Target, fructose-bisphosphate aldolase from Rossellomorea: MHISRGAVISYINDEEYKELSTEGLDHPSKNDFRKFTFTLNIEHSEDVIKRDITFPDDQVWKKTIDTIDGQKRYWVGKGNEQNNEDENVVTYYREFIFYSKGLTNKDIKKALNTIEFEVYIETEVGTPTEETYRVGDYIEVPSQSGH
Starting binder, a 94-residue minibinder: GRIIERFYLNVNGRYKKRIVFPDIDFPGVEVESGVDEDGNPYVEIIVDADVIEPEVEIEDDDDDLIARVTFRNKKTGNTLILSFDADPNIEIEQ

Co-folded model of the target and the binder:
Amino acid sequence: MHISRGAVISYINDEEYKELSTEGLDHPSKNDFRKFTFTLNIEHSEDVIKRDITFPDDQVWKKTIDTIDGQKRYWVGKGNEQNNEDENVVTYYREFIFYSKGLTNKDIKKALNTIEFEVYIETEVGTPTEETYRVGDYIEVPSQSGH
Amino acid sequence: GRIIERFYLNVNGRYKKRIVFPDIDFPGVEVESGVDEDGNPYVEIIVDADVIEPEVEIEDDDDDLIARVTFRNKKTGNTLILSFDADPNIEIEQ
């Protein structure tokens, strides 16, 4: 069984910034916005007899970001999930752009670490996998050396 | 045949142009984004109904509506689920 997961908080590019409304913000800039991306990919080579994967509700991402300091910070998001049972593959993808001005990386990581994935997979041979993943434990934050 | 469904996006006035979905690699499903003549952003989903069984679910939260669209391949049982912020006045299917 192969599980890969990644979480990244990055700055947005010029094309992404041009597509945002900044109405109501005081002297906004591209660097006031960050993008969160999360991926989970589960691949297993053995026949599965039971697979229970609990993904966060779609609203959890928005509500989590908006409760860091009580300011509305979620801007836009989307996600997809793909379950290819004939190939024993499950994928989960979530991204959103948020207004990060005034937040530290610690603030963001702490909030996102309240979001969990639960994975239970049982195959014909071997011990069942039962794990909980906290999003904040996997977050990579880009270096600011490019400033 | 083909089924085409359009979902207008509710981004709380914070995203005034089209939302770009990443390329979807799921046979029988195509996703396109755009902006209509009045400047309203939308997502248009094109489904081969001979291969795909679609199901649309709108989750109503007091603060937001979230569209959750499930596509099931009729032969393999493979599924794709798309989620995004939806306008409460969703225009469904032509």

The structures and the binding outcomes below were all computed from predicted interfaces; none has been measured.

The site on the target combined an exposed strand, G77 to N84, with two charged helical patches, K18/E19 and D58/Q59/K62/K63, and a loop around K72 and Y74. In the starting model, the binder's last strand ran along the target strand, with T79, I81 and S83 pairing backbone to backbone with target N83, E81 and G79. The binder's loop from V11 to F26 covered target E19 to S21 and W75 to K78. Its acidic stretch near D61 and D64 faced the target's lysines.

### N78K

Binder N78 lay against target N84, and its side chain hydrogen-bonded to D86 and to the backbone of E85 and D86. The mutation put a lysine there. The candidate was predicted to bind about as well as the template, which stayed unchanged. The lysine kept N84 and gained a salt bridge with target E87, while T79 moved its backbone pairing from N83 to N84. The new charge attraction probably offset the lost hydrogen bonds.

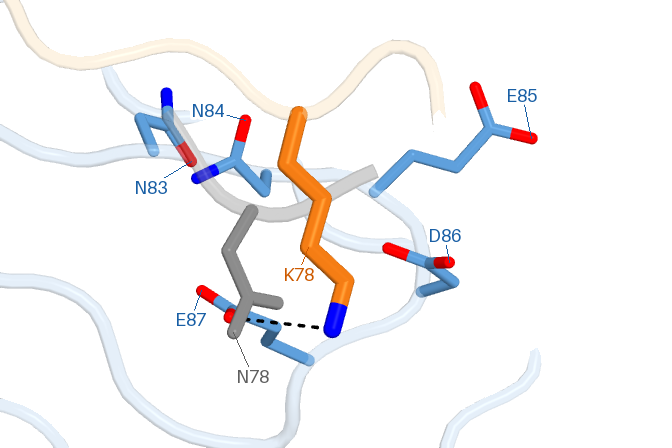
Close-up of N78K, with the old side chain in gray, the new one in orange and target residues N83, N84, E85, D86 and E87 in blue. Each close-up shows one of several predicted models, with close polar atoms joined by dashes; the description keeps to bonds found in a majority of the models.

### R68K

Binder R68, on strand 5, formed salt bridges with target D58 and E81. The mutation kept the positive charge on a different side chain. By the model, binding was neither more nor less likely, and the template was kept. K68 only grazed D58 and held neither salt bridge. The contacts alone would have suggested a cost, so they do not explain the result.

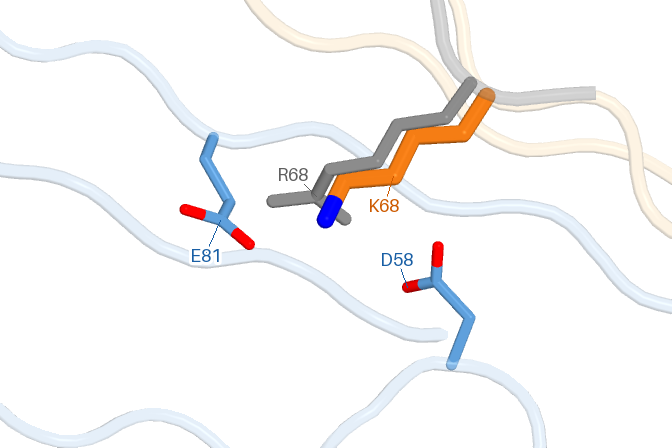
Close-up of R68K beside target residues D58 and E81.

### G77K

Binder G77 sat at the start of the last strand, with only slight contact to target N83 and E85. Lysine added length and positive charge. Predicted affinity was essentially unchanged, and the mutation was not carried forward. K77 came near E85 without forming a salt bridge, so its opposite charge probably went largely unused.

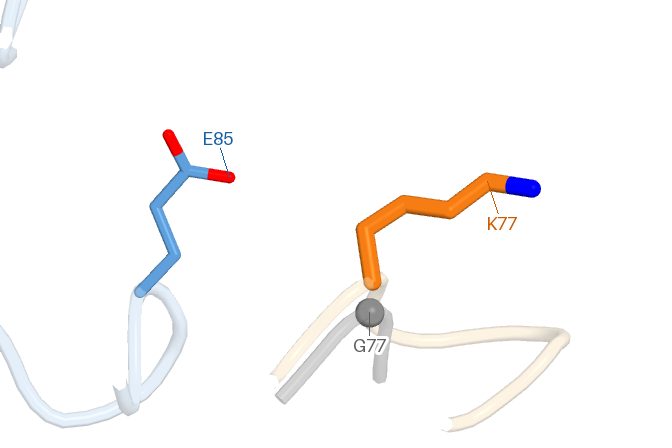
Close-up of G77K beside target residue E85.

### Y15N/D61R

Binder Y15 hydrogen-bonded to target E19 and also touched L20 and V76. D61 lay against Q59 and formed a salt bridge with K63. One mutation shortened the first side chain; the other reversed the charge of the second. The pair was expected to leave affinity about level, so the template stood. N15 kept only V76, and R61 kept Q59 but now faced K63 with like charge. These losses do not account for a level result.

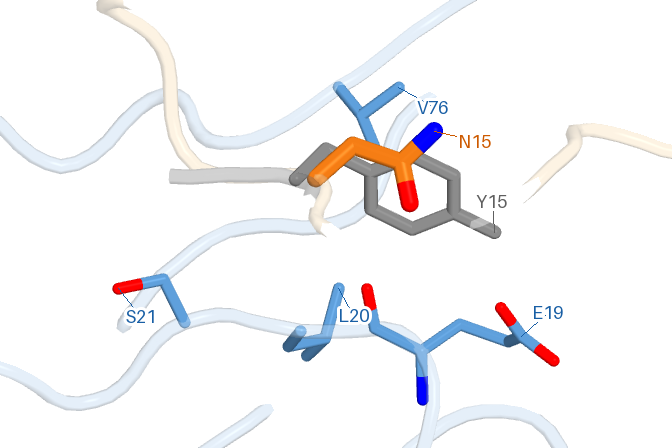
Close-up of Y15N with target residues E19, L20, S21 and V76.

### F21R

Binder F21, in the loop, rested against target K78. The mutation replaced an aromatic ring with a positive charge. The model again gave no clear difference in binding, and F21 was retained. R21 had little contact with K78, plausibly because two positive charges do not attract.

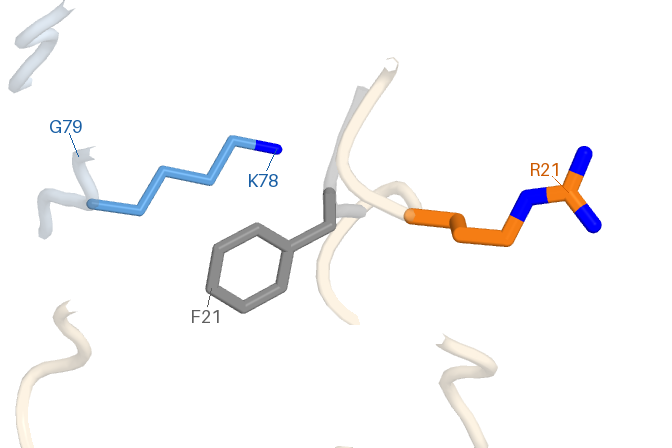
Close-up of F21R with target residues K78 and G79.

### I66F/D85N

Binder I66 touched target D58 and Q59 from strand 5. D85, near the end of the last strand, made only faint contact with Y74, V76 and G77. The first mutation brought in a larger aromatic side chain, and the second removed a negative charge. This candidate was predicted to improve binding and became the new template. F66 kept both earlier contacts and added K62 and Y74. N85 hydrogen-bonded to Y74 and, through its side chain, to the backbone of G77. D61 lost its salt bridge with K63. The wider contact probably helped, but the two mutations came together, so neither can be credited alone.

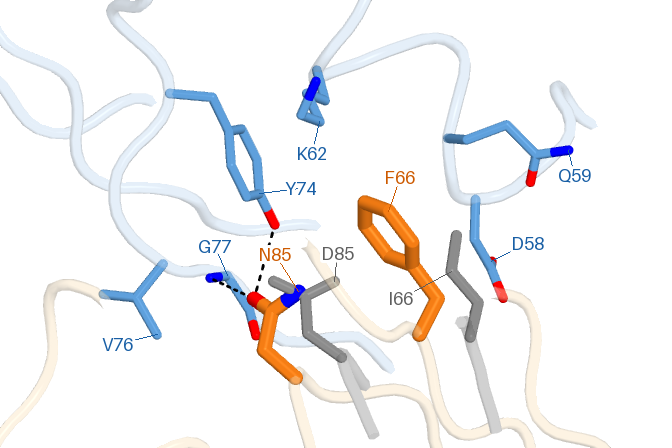
Close-up of I66F/D85N with target residues D58, Q59, K62, Y74, V76 and G77.

### I81V

Binder I81 paired backbone to backbone with target E81 and touched its side chain. Valine is slightly smaller and equally nonpolar. Predicted binding held steady, and the template was unchanged. V81 kept both interactions, which fits so small a change in size.

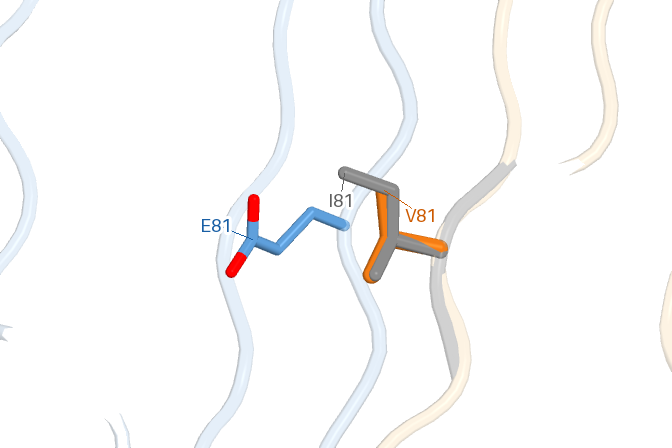
Close-up of I81V beside target residue E81.

### R14L/K16R

Binder R14 shared backbone pairing with target S21, touched W75 and hydrogen-bonded to the backbone of Y74 through its side chain. Its own backbone also bonded to W75. K16 paired with E19 and touched E19, L20 and S21. The pair was predicted to impair binding and was dropped. L14 kept the S21 pairing and the W75 contact but lost the other hydrogen bonds; R16 kept only its backbone pairing. F66 also lost Y74. Leucine's side chain cannot hydrogen-bond, a likely part of the cost, though the pair does not separate the two effects.

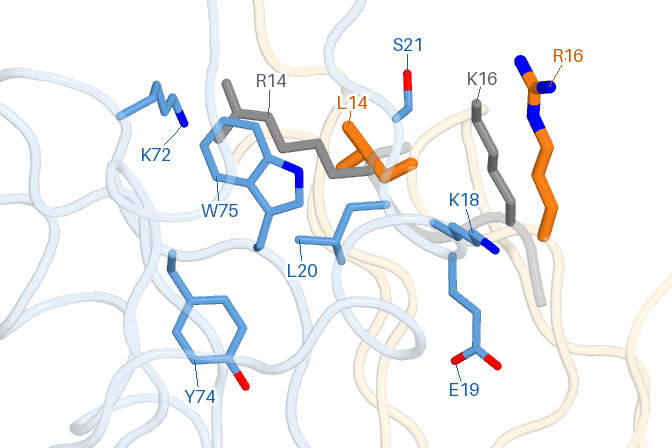
Close-up of R14L/K16R with target residues K18, E19, L20, S21, K72, Y74 and W75.

### K17F/I19L

Binder K17 touched target E19, and I19 touched K78. The mutations placed an aromatic ring at 17 and a similar nonpolar side chain at 19. The candidate was about as likely to bind as the template, by the model, and was not adopted. F17 shifted to V76, while L19 stayed on K78. Y15 left E19 for W75, and R14 lost its backbone hydrogen bond to W75, but R18 and D61 gained backbone hydrogen bonds to E19 and K62. Gains and losses may have roughly balanced.

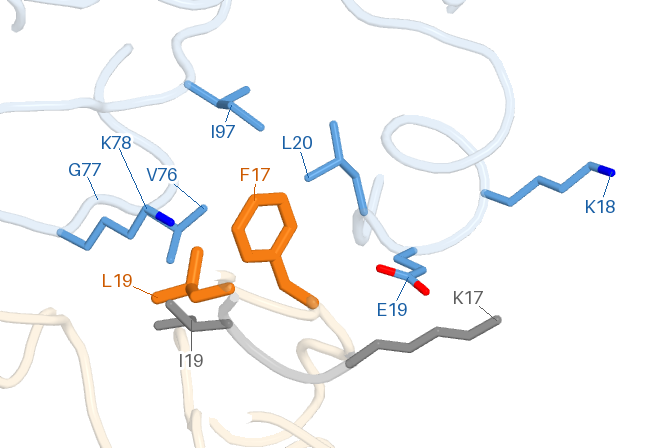
Close-up of K17F/I19L with target residues K18, E19, L20, V76, G77, K78 and I97.

### I19V/N78K

Binder I19 still touched target K78, and N78 still held N84, E85 and D86. Here a smaller nonpolar side chain at 19 was joined by the lysine already tried at 78. Predicted affinity stayed level, and neither mutation was kept. V19 held its contact. The binder's K78 again formed a salt bridge with target E87, and T79 again shifted to N84. Y15 lost E19. As before, charge attraction probably made up for the lost hydrogen bonds at 78.

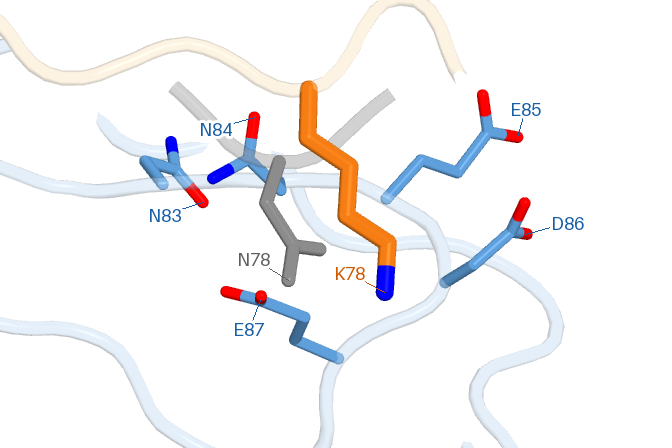
Close-up of N78K, made alongside I19V, with target residues N83, N84, E85, D86 and E87.

### K16R/N78D

Binder K16 paired with target E19 and touched L20 and S21; N78 held N84, E85 and D86. The first mutation kept a positive charge, and the second introduced a negative one. No meaningful change in binding was predicted, and the template remained. R16 kept the E19 pairing and gained a side-chain hydrogen bond to the backbone of L20. D78 kept N84 but sat near D86 and E87, where like charges would be expected to repel. Any such penalty did not show in the overall outcome.

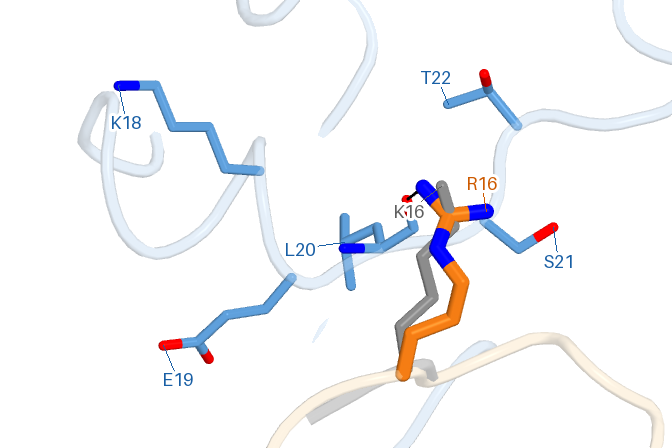
Close-up of K16R, made alongside N78D, with target residues K18, E19, L20, S21 and T22.

### L82I

Binder L82 had only light contact with target G79 and N80. Isoleucine is the same size and just as nonpolar. The model rated the two designs about equal, so L82 stayed. I82 made the same light contacts. Nearby, T79 shifted from N83 to N84, and N78 and S83 each lost a side-chain hydrogen bond to the target's backbone, with no clear predicted cost.

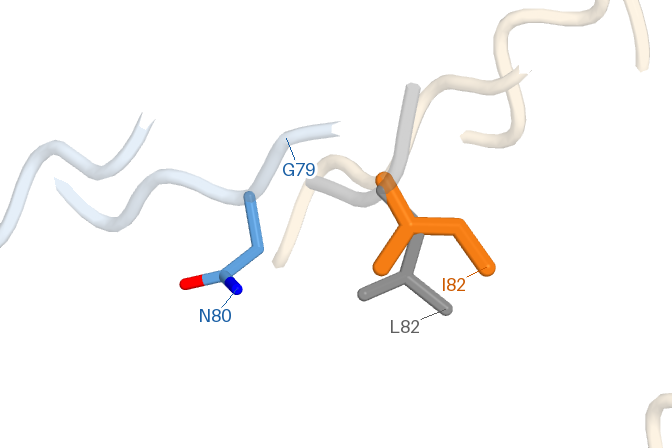
Close-up of L82I beside target residues G79 and N80.

### G34F

Binder G34 sat on strand 2, away from the target, with no lasting contact to it. The mutation replaced the smallest residue with a large aromatic one. It was predicted to strengthen binding and was carried into the template. F34 did not touch the target either. Elsewhere, R14 gained a side-chain hydrogen bond to the backbone of W75 and contact with V76, and F84 reached K78, while Y15 lost E19. The gain belongs to this single mutation, but the contacts do not show how it arose; an effect within the binder is only a possibility.

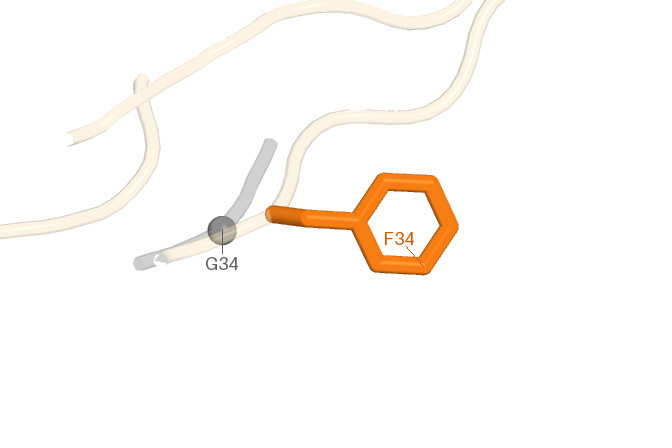
Close-up of G34F, where no target residue is close enough to be drawn.

### K17F/V20E

Binder K17 formed a salt bridge with target E19, and V20 made a backbone hydrogen bond to K78. One mutation removed a positive charge; the other added a negative one. The candidate was less likely to bind, by the model, and was set aside. F17 moved to V76 and I97, giving up the E19 salt bridge. E20 kept its backbone bond but formed no salt bridge with K78. R14 lost W75 and V76. Losing the charge attraction to E19 may have contributed, though K17F had been neutral beside I19L in an earlier template.

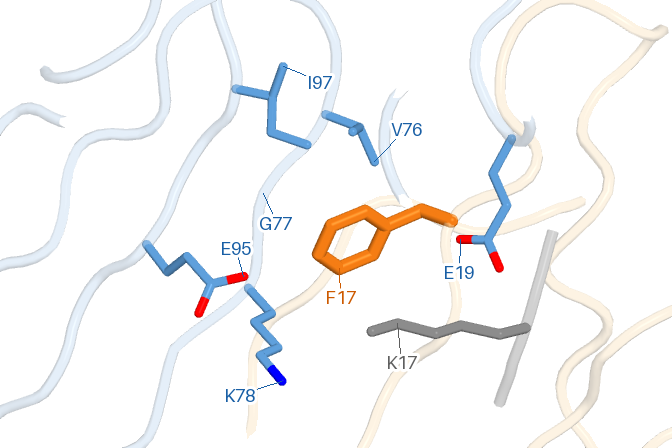
Close-up of K17F, made alongside V20E, with the old binder laid onto the new pose and target residues E19, V76, G77, K78, E95 and I97.

### D63G

Binder D63, in a loop, formed a salt bridge with target K72. Glycine removed the side chain and its charge. This single mutation was expected to reduce affinity, and D63 was retained. G63 made no lasting contact with the target. R14 also lost W75 and V76, and K16 lost its side-chain contact with E19. The missing attraction to K72 is the likeliest reason.

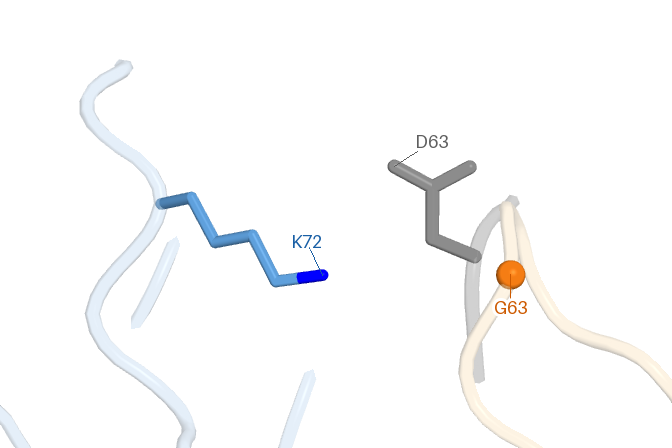
Close-up of D63G beside target residue K72.

### V20R/R68E

Binder V20 made its backbone hydrogen bond to target K78, and R68 formed salt bridges with D58 and E81. The first mutation added a positive charge, and the second reversed one. Together they were predicted to weaken binding, leaving the template in place. R20 gained salt bridges with E15 and E19 and kept its backbone bond, but E68 held no lasting contact. D25 and F26 lost Q82, and N85 lost its contact with Y74. A negative charge at 68 probably suits acidic D58 and E81 poorly, though the pair leaves each mutation's share open.

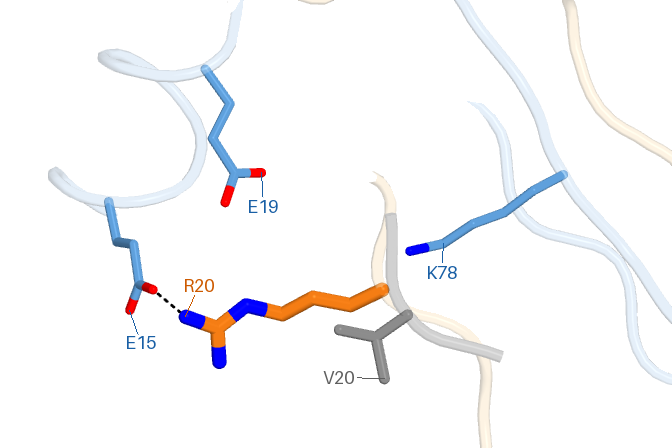
Close-up of V20R, made alongside R68E, with target residues E15, E19 and K78.

### The resulting design

The best design was the template carrying I66F, D85N and G34F. It was predicted to bind far better than the starting design, with a confidently modelled interface.

Final binder: GRIIERFYLNVNGRYKKRIVFPDIDFPGVEVESFVDEDGNPYVEIIVDADVIEPEVEIEDDDDDLFARVTFRNKKTGNTLILSFNADPNIEIEQ

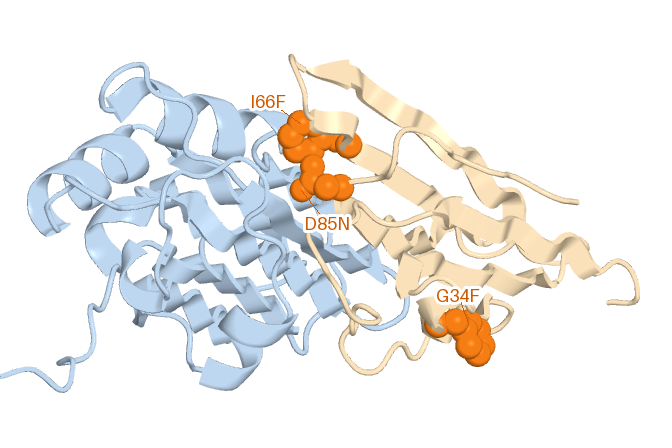
The whole final complex, with the target in pale blue, the binder in pale orange and the side chains that differ from the start as orange spheres.

### What this target wants from a binder

The predictions favor a binder strand that pairs with target G79 to N83 through T79, I81 and S83. Small nonpolar swaps at 81 and 82 were tolerated, so the exact side chain there seems to matter little.

Beside that strand, they favor a broad aromatic side chain at 66, over D58, Q59, K62 and Y74, together with a polar, uncharged one at 85 that can hydrogen-bond near Y74 and G77. These two were tested only as a pair. Phenylalanine at 34 was favored on its own, a reminder that a position away from the target can matter.

Charge should answer charge. Aspartate at 63, facing K72, has the clearest support, since removing it alone was predicted to cost binding. At 14, a long side chain able to hydrogen-bond near Y74 and W75 looks preferable to leucine, but that swap came with K16R, which was neutral in another pair. At 68, lysine was tolerated in place of arginine, while glutamate appeared only in a weaker pair. Keeping a positive charge there is the safer choice.

Positions 17 and 20 call for caution: K17F was neutral in one pair and part of a weaker one, and both charged replacements for V20 came in weaker pairs. Position 78 accepted lysine and aspartate without a clear change, so it offers little obvious leverage. Above all, the predictions advise against giving up the attraction to K72 or placing negative charge beside D58 and E81.